The target was the 2'-5' RNA ligase from Rhodobacterales.

Target sequence: MIYVLAYPIFESGSAERISAFRAKHEPQRAKYVPPHITLVFGVANEHLQSISGLVEVASRQCSIFPVVFDDWISEFDPFEKKHKVLLLCGDGQAKVTSLHNQLYEGSHRSEFSSAHQFRAHMTVATYDKRTDLDQVDVSTVGEFPIEGKLSALELVRFEDGRLTTLKTVPFVA

Starting minibinder sequence: MSKDDMPFEELFKFPGDGLSHATEKQLKFAVDILKEDIKKGEITEEDRKTYERFIERYEKGEIKL

Modelled complex:
């Protein structure tokens, strides 16, 4: 499966708090992937060349921009049968959505459909049971609003429980 | 509907993707699996309530815009 991810850059205090929170509330997931926003959600490997071209174009036409996480929700994921806590993007969401839309203008365009509207977010907790969420104090993830910035797109392959970086393309300063 | 079945690989997203871009076909397939799990009865009461609530929201159109 091919994904396109963006890894927000946080101030060191925020980065450490997010890392500690994830180590506590999703330790297995934290081992596989850093804190991230997903822009392309798992498509077949045959689309790699098309997506790679879109990543190059989108990144080279995009300036570094702020992303601010100012809210959160809990959500049941029916695919994994897990309960998750998502940080929601406020400021910067329109630019992330524009990147998301642009990155689906390729051979995988037919996978651009949603029972949900795209919403920029970052998962920080993952549990098997809804009652496990009772132990989650989201205020410990950081002081809201949590300020970060996006500076690159990363093309990755997820296969056999491993995430492999295929390409990182920086934005324009 | 064997030709309309989604490959399991397309349902296996890496952990943490959530619902934010599920396709209509993916969401319907996930709901059908939740219904089968309820029918089998090999799940906890808490999980059954979670699945029933999700299915209800899906059937009311509250999960899509």
């Amino acid at each position: 499966m091919i994904y396109v991810l963006a890894y927000p850059i946080f101030e060191s205090g925020s980065a450490e708090r997010i890392s500690a929170f994830r180590a506590k509330h999703e330790p297995q997931r934290a081992k596989y992937v850093p804190p991230h926003i997903t822009l392309v959600f798992g498509v077949a490997n045959e689309h790699l060349q098309s997506i790679s071209g879109l990543v190059e174009v989108a990144s080279r036409q995009c300036s570094i921009f702020p992303v601010v996480f100012d809210d959160w929700i809990s959500e049941f994921d029916p695919f994994e049968k897990k309960h998750k806590v998502l940080l929601l993007c406020g400021d910067g969401q329109a630019k992330v959505t524009s990147l998301h839309n642009q990155l689906y203008e390729g051979s995988h365009r037919s996978e651009f459909s949603s029972a949900h509207q795209f919403r920029a977010h970052m998962t920080v907790a993952t549990y098997d049971k809804r009652t496990d969420l009772d132990q989650v104090d989201v205020s410990t993830v950081g002081e809201f609003p949590i300020e970060g910035k996006l500076s690159a797109l990363e093309l990755v392959r997820f296969e056999d429980g491993r995430l492999t970086t295929l390409k990182t393309v920086p934005f324009v300063a | 509907m064997s030709k309309d079945d989604m490959p399991f690989e397309e349902l296996f997203k890496f952990p943490g993707d959530g619902l934010s871009h599920a396709t209509e076909k993916q969401l319907k397939f996930a709901v059908d699996i939740l219904k089968e799990d309820i029918k089998k009865g090999e799940i906890t009461e808490e999980d059954r309530k979670t699945y029933e609530r999700f299915i209800e929201r899906y059937e009311k159109g509250e999960i899509k815009l």

All structures and binding effects described here were predicted by computation, and none was measured.

## Design 1: H21G and A30M

With H21G and A30M, the binder underperformed the starting design in silico. Loop residue His21 had rested against the target's Phe41, which glycine hardly reached, while Met30 in helix 2 kept alanine's contacts with target Pro78 and Phe79. Losing the ring may have mattered, but the two mutations were not separated. The start remained the working design.

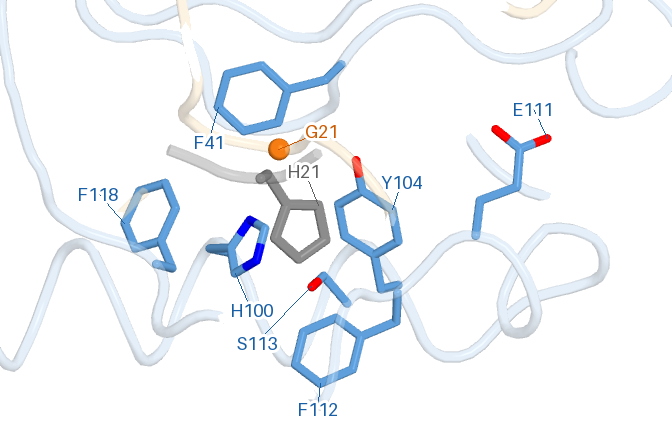
H21G near target Phe41, Tyr104 and Phe112, with the old side chain gray, the new one orange and target residues blue. Throughout, dashed lines are the polar contacts of just the one model drawn; only those that persist from model to model count as bonds in the text.

## Design 2: F14T

F14T left computed binding essentially unchanged and was not kept. In the binder's loop, Phe14 had touched target Tyr3, Leu5, Val33, His36 and Phe158, with a backbone hydrogen bond to Tyr3. The smaller threonine retained only the packing against Tyr3. New contacts from the binder's N-terminal end to target Met1 and Phe41 may have compensated.

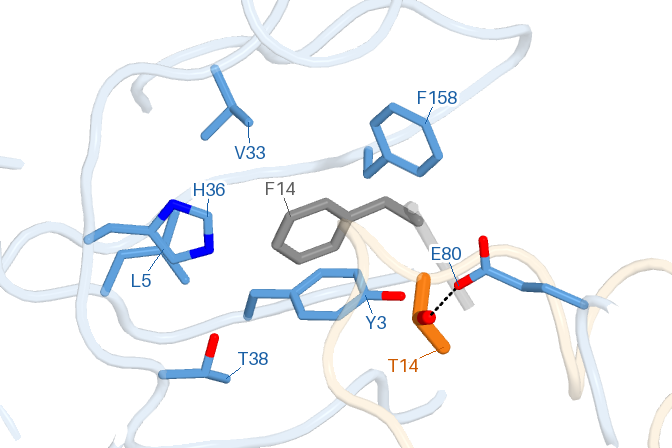
F14T among target Tyr3, Leu5, His36 and Phe158.

## Design 3: T50K

T50K was predicted to impair binding severely and was dropped. Thr50, in helix 3, had sat against target Phe76 and His83. A long, charged lysine plausibly fitted badly beside those rings, but the variant could not be placed reliably, so its contacts were unknown.

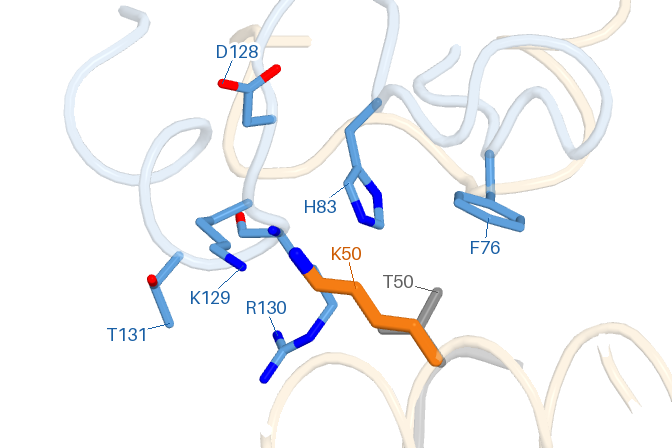
T50K laid onto the earlier pose, beside target Phe76 and His83.

## Design 4: S20D

Predicted affinity held steady with S20D, so the working design stood. Loop residue Ser20 had only grazed the target, whereas aspartate met its Phe41 and hydrogen-bonded to its His121. The pose also shifted, and the binder's Phe14 lost several contacts, perhaps cancelling the gain.

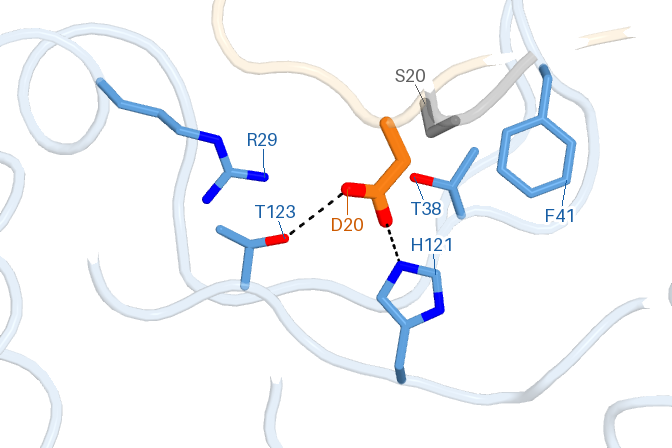
S20D near target Phe41 and His121, with the old binder laid onto the new pose.

## Design 5: L27F and L34V

Computed binding went down with the helix 2 pair L27F and L34V, and neither was kept. Phe27 reached target Phe79 and His116, but the shorter Val34 largely withdrew from target Lys81. The salt bridge from binder Asp47 to target Lys129 also disappeared. Either mutation could have been responsible.

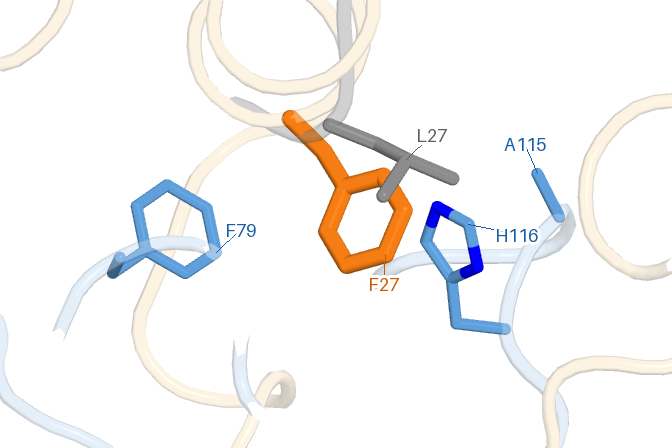
L27F beside target Phe79 and His116.

## Design 6: G16W

G16W performed about as well as the working design in silico and was set aside. The loop glycine's backbone hydrogen bond to target Thr123 gave way to tryptophan contacts with target Tyr3, Val33 and His36, including a hydrogen bond to Tyr3. The binder's Phe14 meanwhile left Leu5 and His36, suggesting that one aromatic ring partly replaced another.

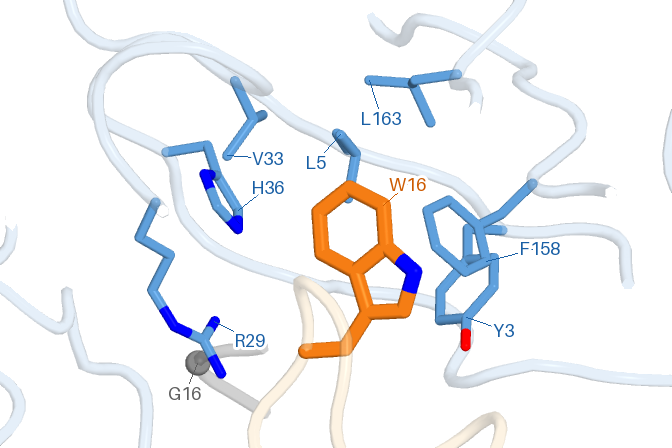
G16W among target Tyr3, Val33 and His36.

## Design 7: D17M

D17M made no clear difference to predicted affinity and was not adopted. This loop position exchanged one aromatic target partner, Phe41, for another, Phe79. Methionine generally suits such a neighbor, but the binder's Phe14 lost packing, which may have offset any benefit.

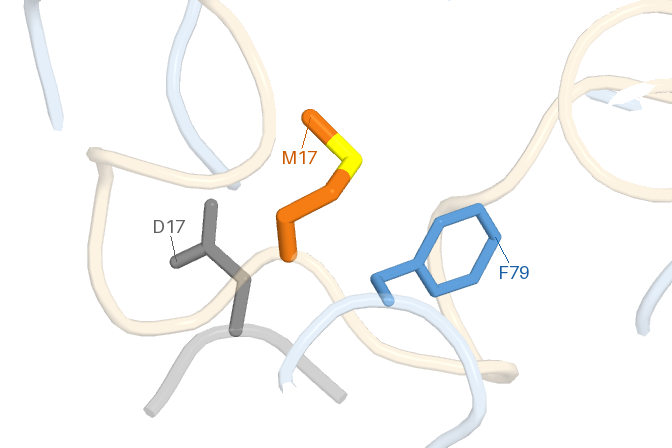
D17M beside target Phe79, with the old binder laid onto the new pose.

## Design 8: K13A

With K13A, computed binding stayed level and the working design was retained. Lys13, in helix 1, had scarcely brushed target Tyr3, and alanine lay against target Glu80 instead. The lysine apparently had little contribution to lose.

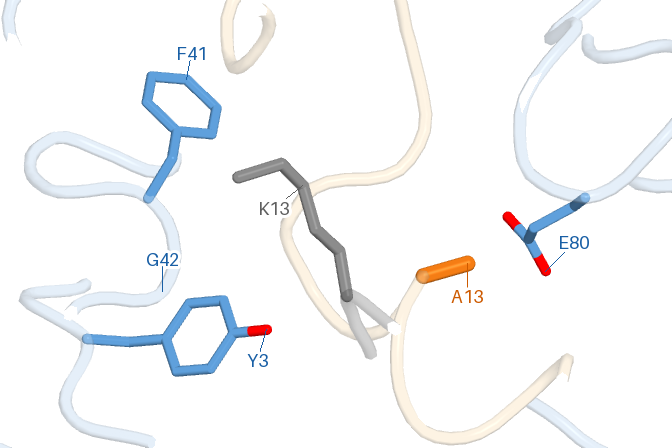
K13A near target Tyr3 and Glu80.

## Design 9: G18P and S20Y

Together, the loop mutations G18P and S20Y were predicted to improve binding, and both entered the working design. Pro18 traded glycine's backbone hydrogen bond to target Asp77 for contact with target Phe79. Tyr20 settled against target Leu86 and His121, where its large ring could cover surface beyond a serine's reach. Nearby, binder Asp17 formed salt bridges with target Arg29 and Lys84, although it also approached the like-charged Asp77. This comparison alone could not divide the credit.

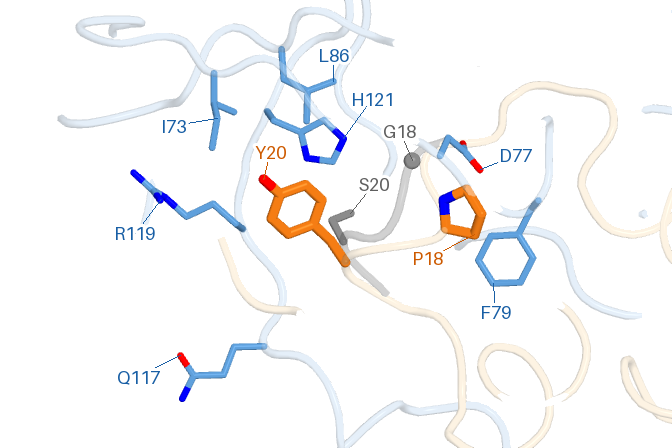
S20Y and G18P with target Phe79, Leu86 and His121.

## Design 10: L65F

L65F was neutral by the score and was not carried forward. The binder's terminal leucine had been only loosely associated with the target, and phenylalanine made firmer contact with target Ile73. Binder Thr23 lost its contact with target Glu111, possibly balancing that small hydrophobic gain.

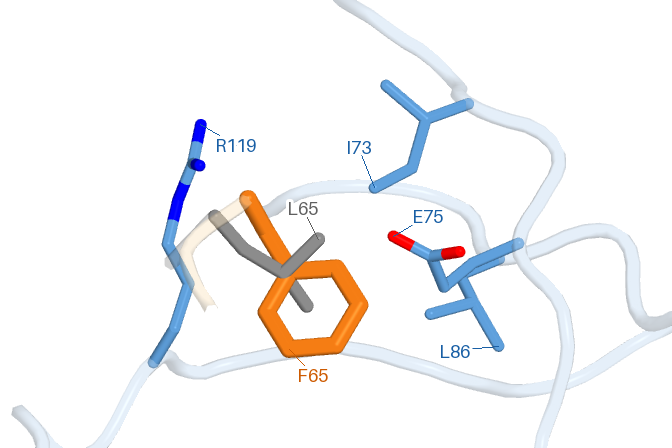
L65F near target Ile73, Leu86 and Arg119.

## Design 11: L27V

Predicted affinity fell with L27V, so leucine stayed. Both side chains touched target His116, and the contacts did not explain the decline. Valine is shorter and branches close to the backbone, which may have suited helix 2 less well.

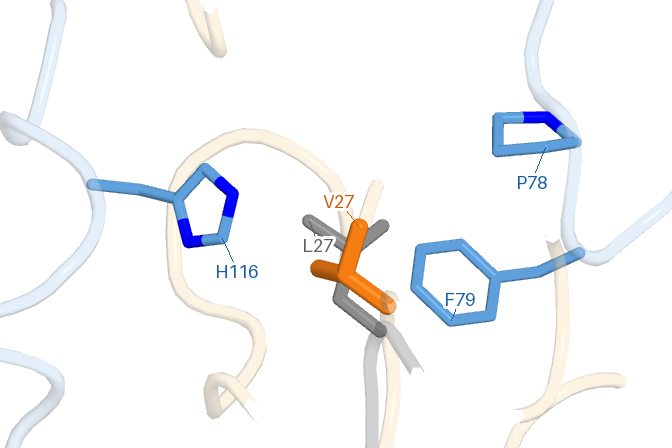
L27V beside target Pro78, Phe79 and His116.

## Design 12: T44Q

T44Q roughly matched the working design in silico and was left out. From the loop before helix 3, the longer glutamine hydrogen-bonded to target Lys129, which threonine had hardly reached. Elsewhere, binder His21 lost packing against target His100, Tyr104 and Phe112, perhaps erasing the advantage.

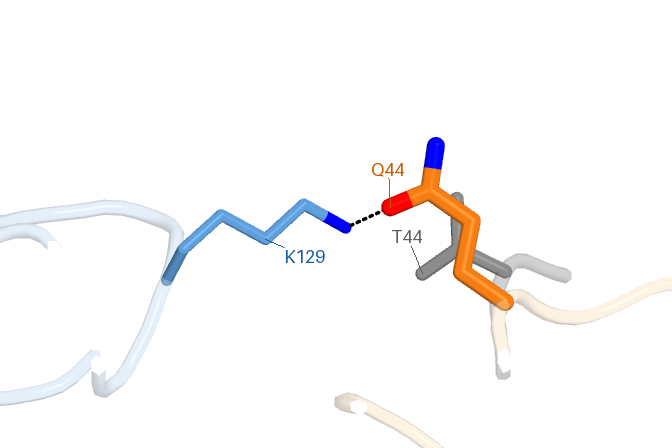
T44Q beside target Lys129.

## Design 13: H21S

The H21S variant outperformed the working design in silico and replaced it. In the loop, His21 had touched target Phe41, His100, Tyr104 and Phe112, with hydrogen bonds to Tyr104 and the Glu111 backbone. Serine instead lay against target Thr38 and hydrogen-bonded to its backbone, while binder Leu11 gained contacts with target Met1, Phe41 and Gly42.

A small polar residue may have let this stretch seat better, despite the histidine's many interactions. Glycine had offered no hydroxyl here, though its earlier test also included A30M and lacked Tyr20.

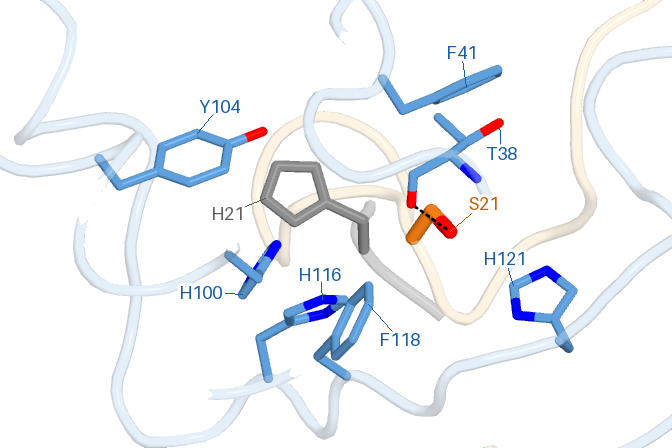
H21S among target Thr38, Phe41, His100 and Tyr104.

## Design 14: Y20S and K64T

Combining Y20S with K64T sent computed binding sharply down, and both were discarded. Tyr20 had by now engaged target Ile73, Leu86, Arg119 and His121, hydrogen-bonding to Glu75 and, backbone to backbone, to Arg119. Serine replaced all this with a hydrogen bond to the backbone of target Thr38. Near the binder's end, position 64 moved from target Gln117 to Arg119. Losing the tyrosine seemed the likelier cause, although it was not tested alone.

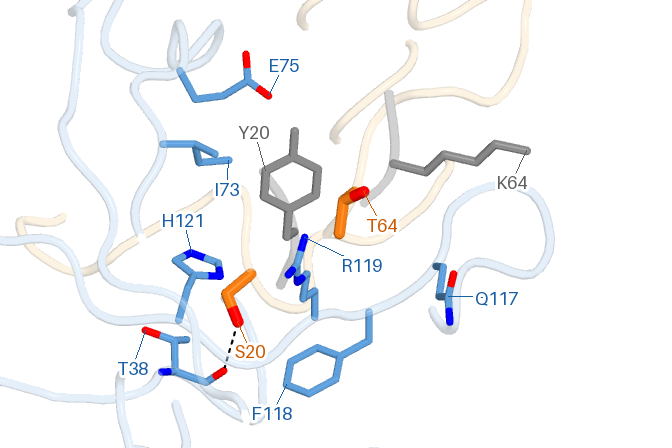
Y20S and K64T with target Thr38, Ile73, Glu75 and Arg119.

## Design 15: P18G

Restoring the loop glycine through P18G gave a design that was superior by the score, and it became the working design. Neither residue made much contact with the target. Elsewhere, binder Glu46 gained target Lys129 and binder Lys64 lost target Gln117, which hardly explained the result. Glycine's flexibility may have helped the loop accommodate Tyr20 and Ser21, and with those present the proline was evidently unnecessary.

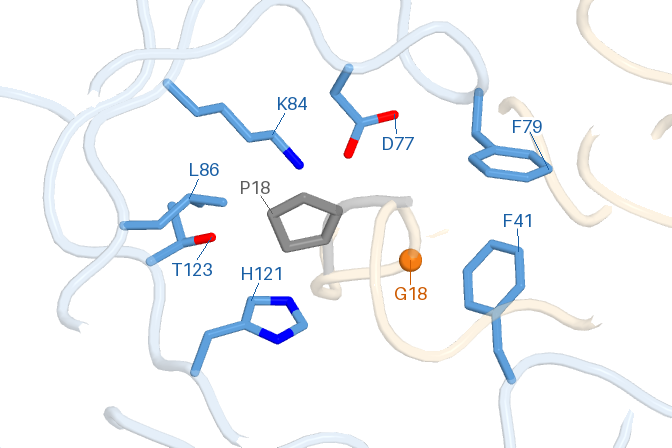
P18G near target Phe41, Asp77 and Phe79.

## Design 16: A22L and L27Y

The design carrying A22L and L27Y was far inferior by the score and was rejected. Loop residue Ala22 had touched target Phe41 and Phe79, but leucine kept only Phe79. In helix 2, Tyr27 retained Phe79 and added target His116. Meanwhile, the binder's Tyr20 lost its hydrogen bonds to target Glu75 and Arg119, suggesting that extra bulk at one or both sites disturbed the loop.

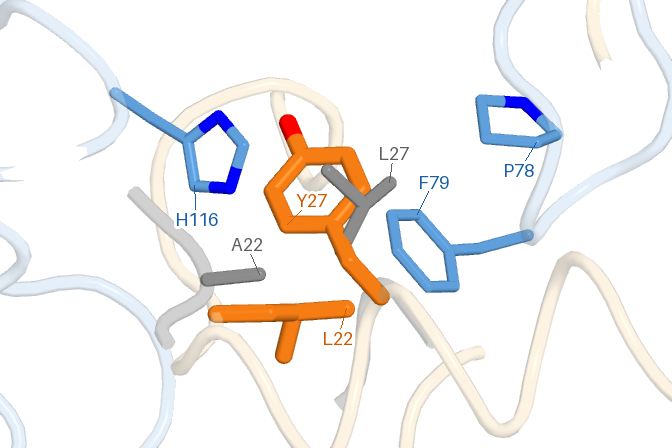
A22L and L27Y near target Phe79 and His116, with the old binder laid onto the new pose.

## The final design

Design 15 was the best overall, with predicted affinity far above the start. It differed from the starting sequence only by S20Y and H21S.

Final sequence: MSKDDMPFEELFKFPGDGLYSATEKQLKFAVDILKEDIKKGEITEEDRKTYERFIERYEKGEIKL

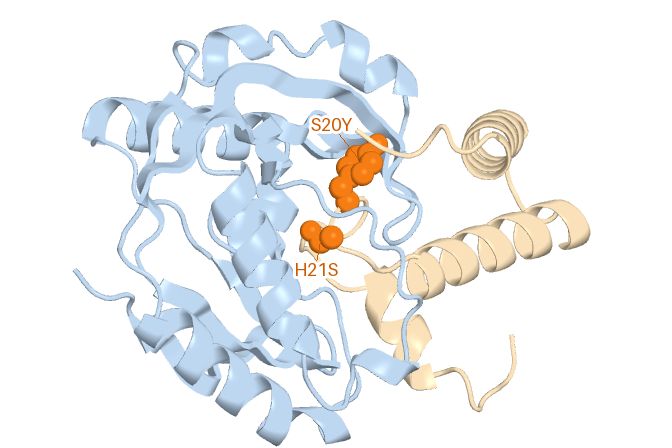
The final complex, with the target pale blue, the binder pale orange and the side chains changed by S20Y and H21S as orange spheres.

## What the target wanted

The predictions favored a binder loop with tyrosine at 20, its ring against target Ile73, Leu86 and Arg119 and a hydrogen bond to Glu75. Alongside it, they preferred a small hydrogen-bonding serine at 21, facing target Thr38, and a flexible glycine at 18. Binder Asp17 added hydrogen bonds to target Thr38, His121 and Thr123, and Phe14 covered the patch around target Tyr3 and Phe158, though both had tolerated replacement in the starting design.

The binder's helices supplied a largely hydrophobic face: Leu27, Ala30, Leu34, Thr50, Tyr51 and Phe54 covered target Phe76, Pro78, Phe79 and Lys81, flanked by salt bridges from binder Asp37 to Lys81 and binder Arg57 to Glu75. The predictions argued against lysine at 50 and for keeping leucine at 27, where every replacement underperformed, although only valine was tested alone. Enlarging Ala22 or Ala30 and shortening Leu34 were suspect on the weaker evidence of paired mutations. Extra contacts at positions 13, 44 and 65 brought no computed benefit.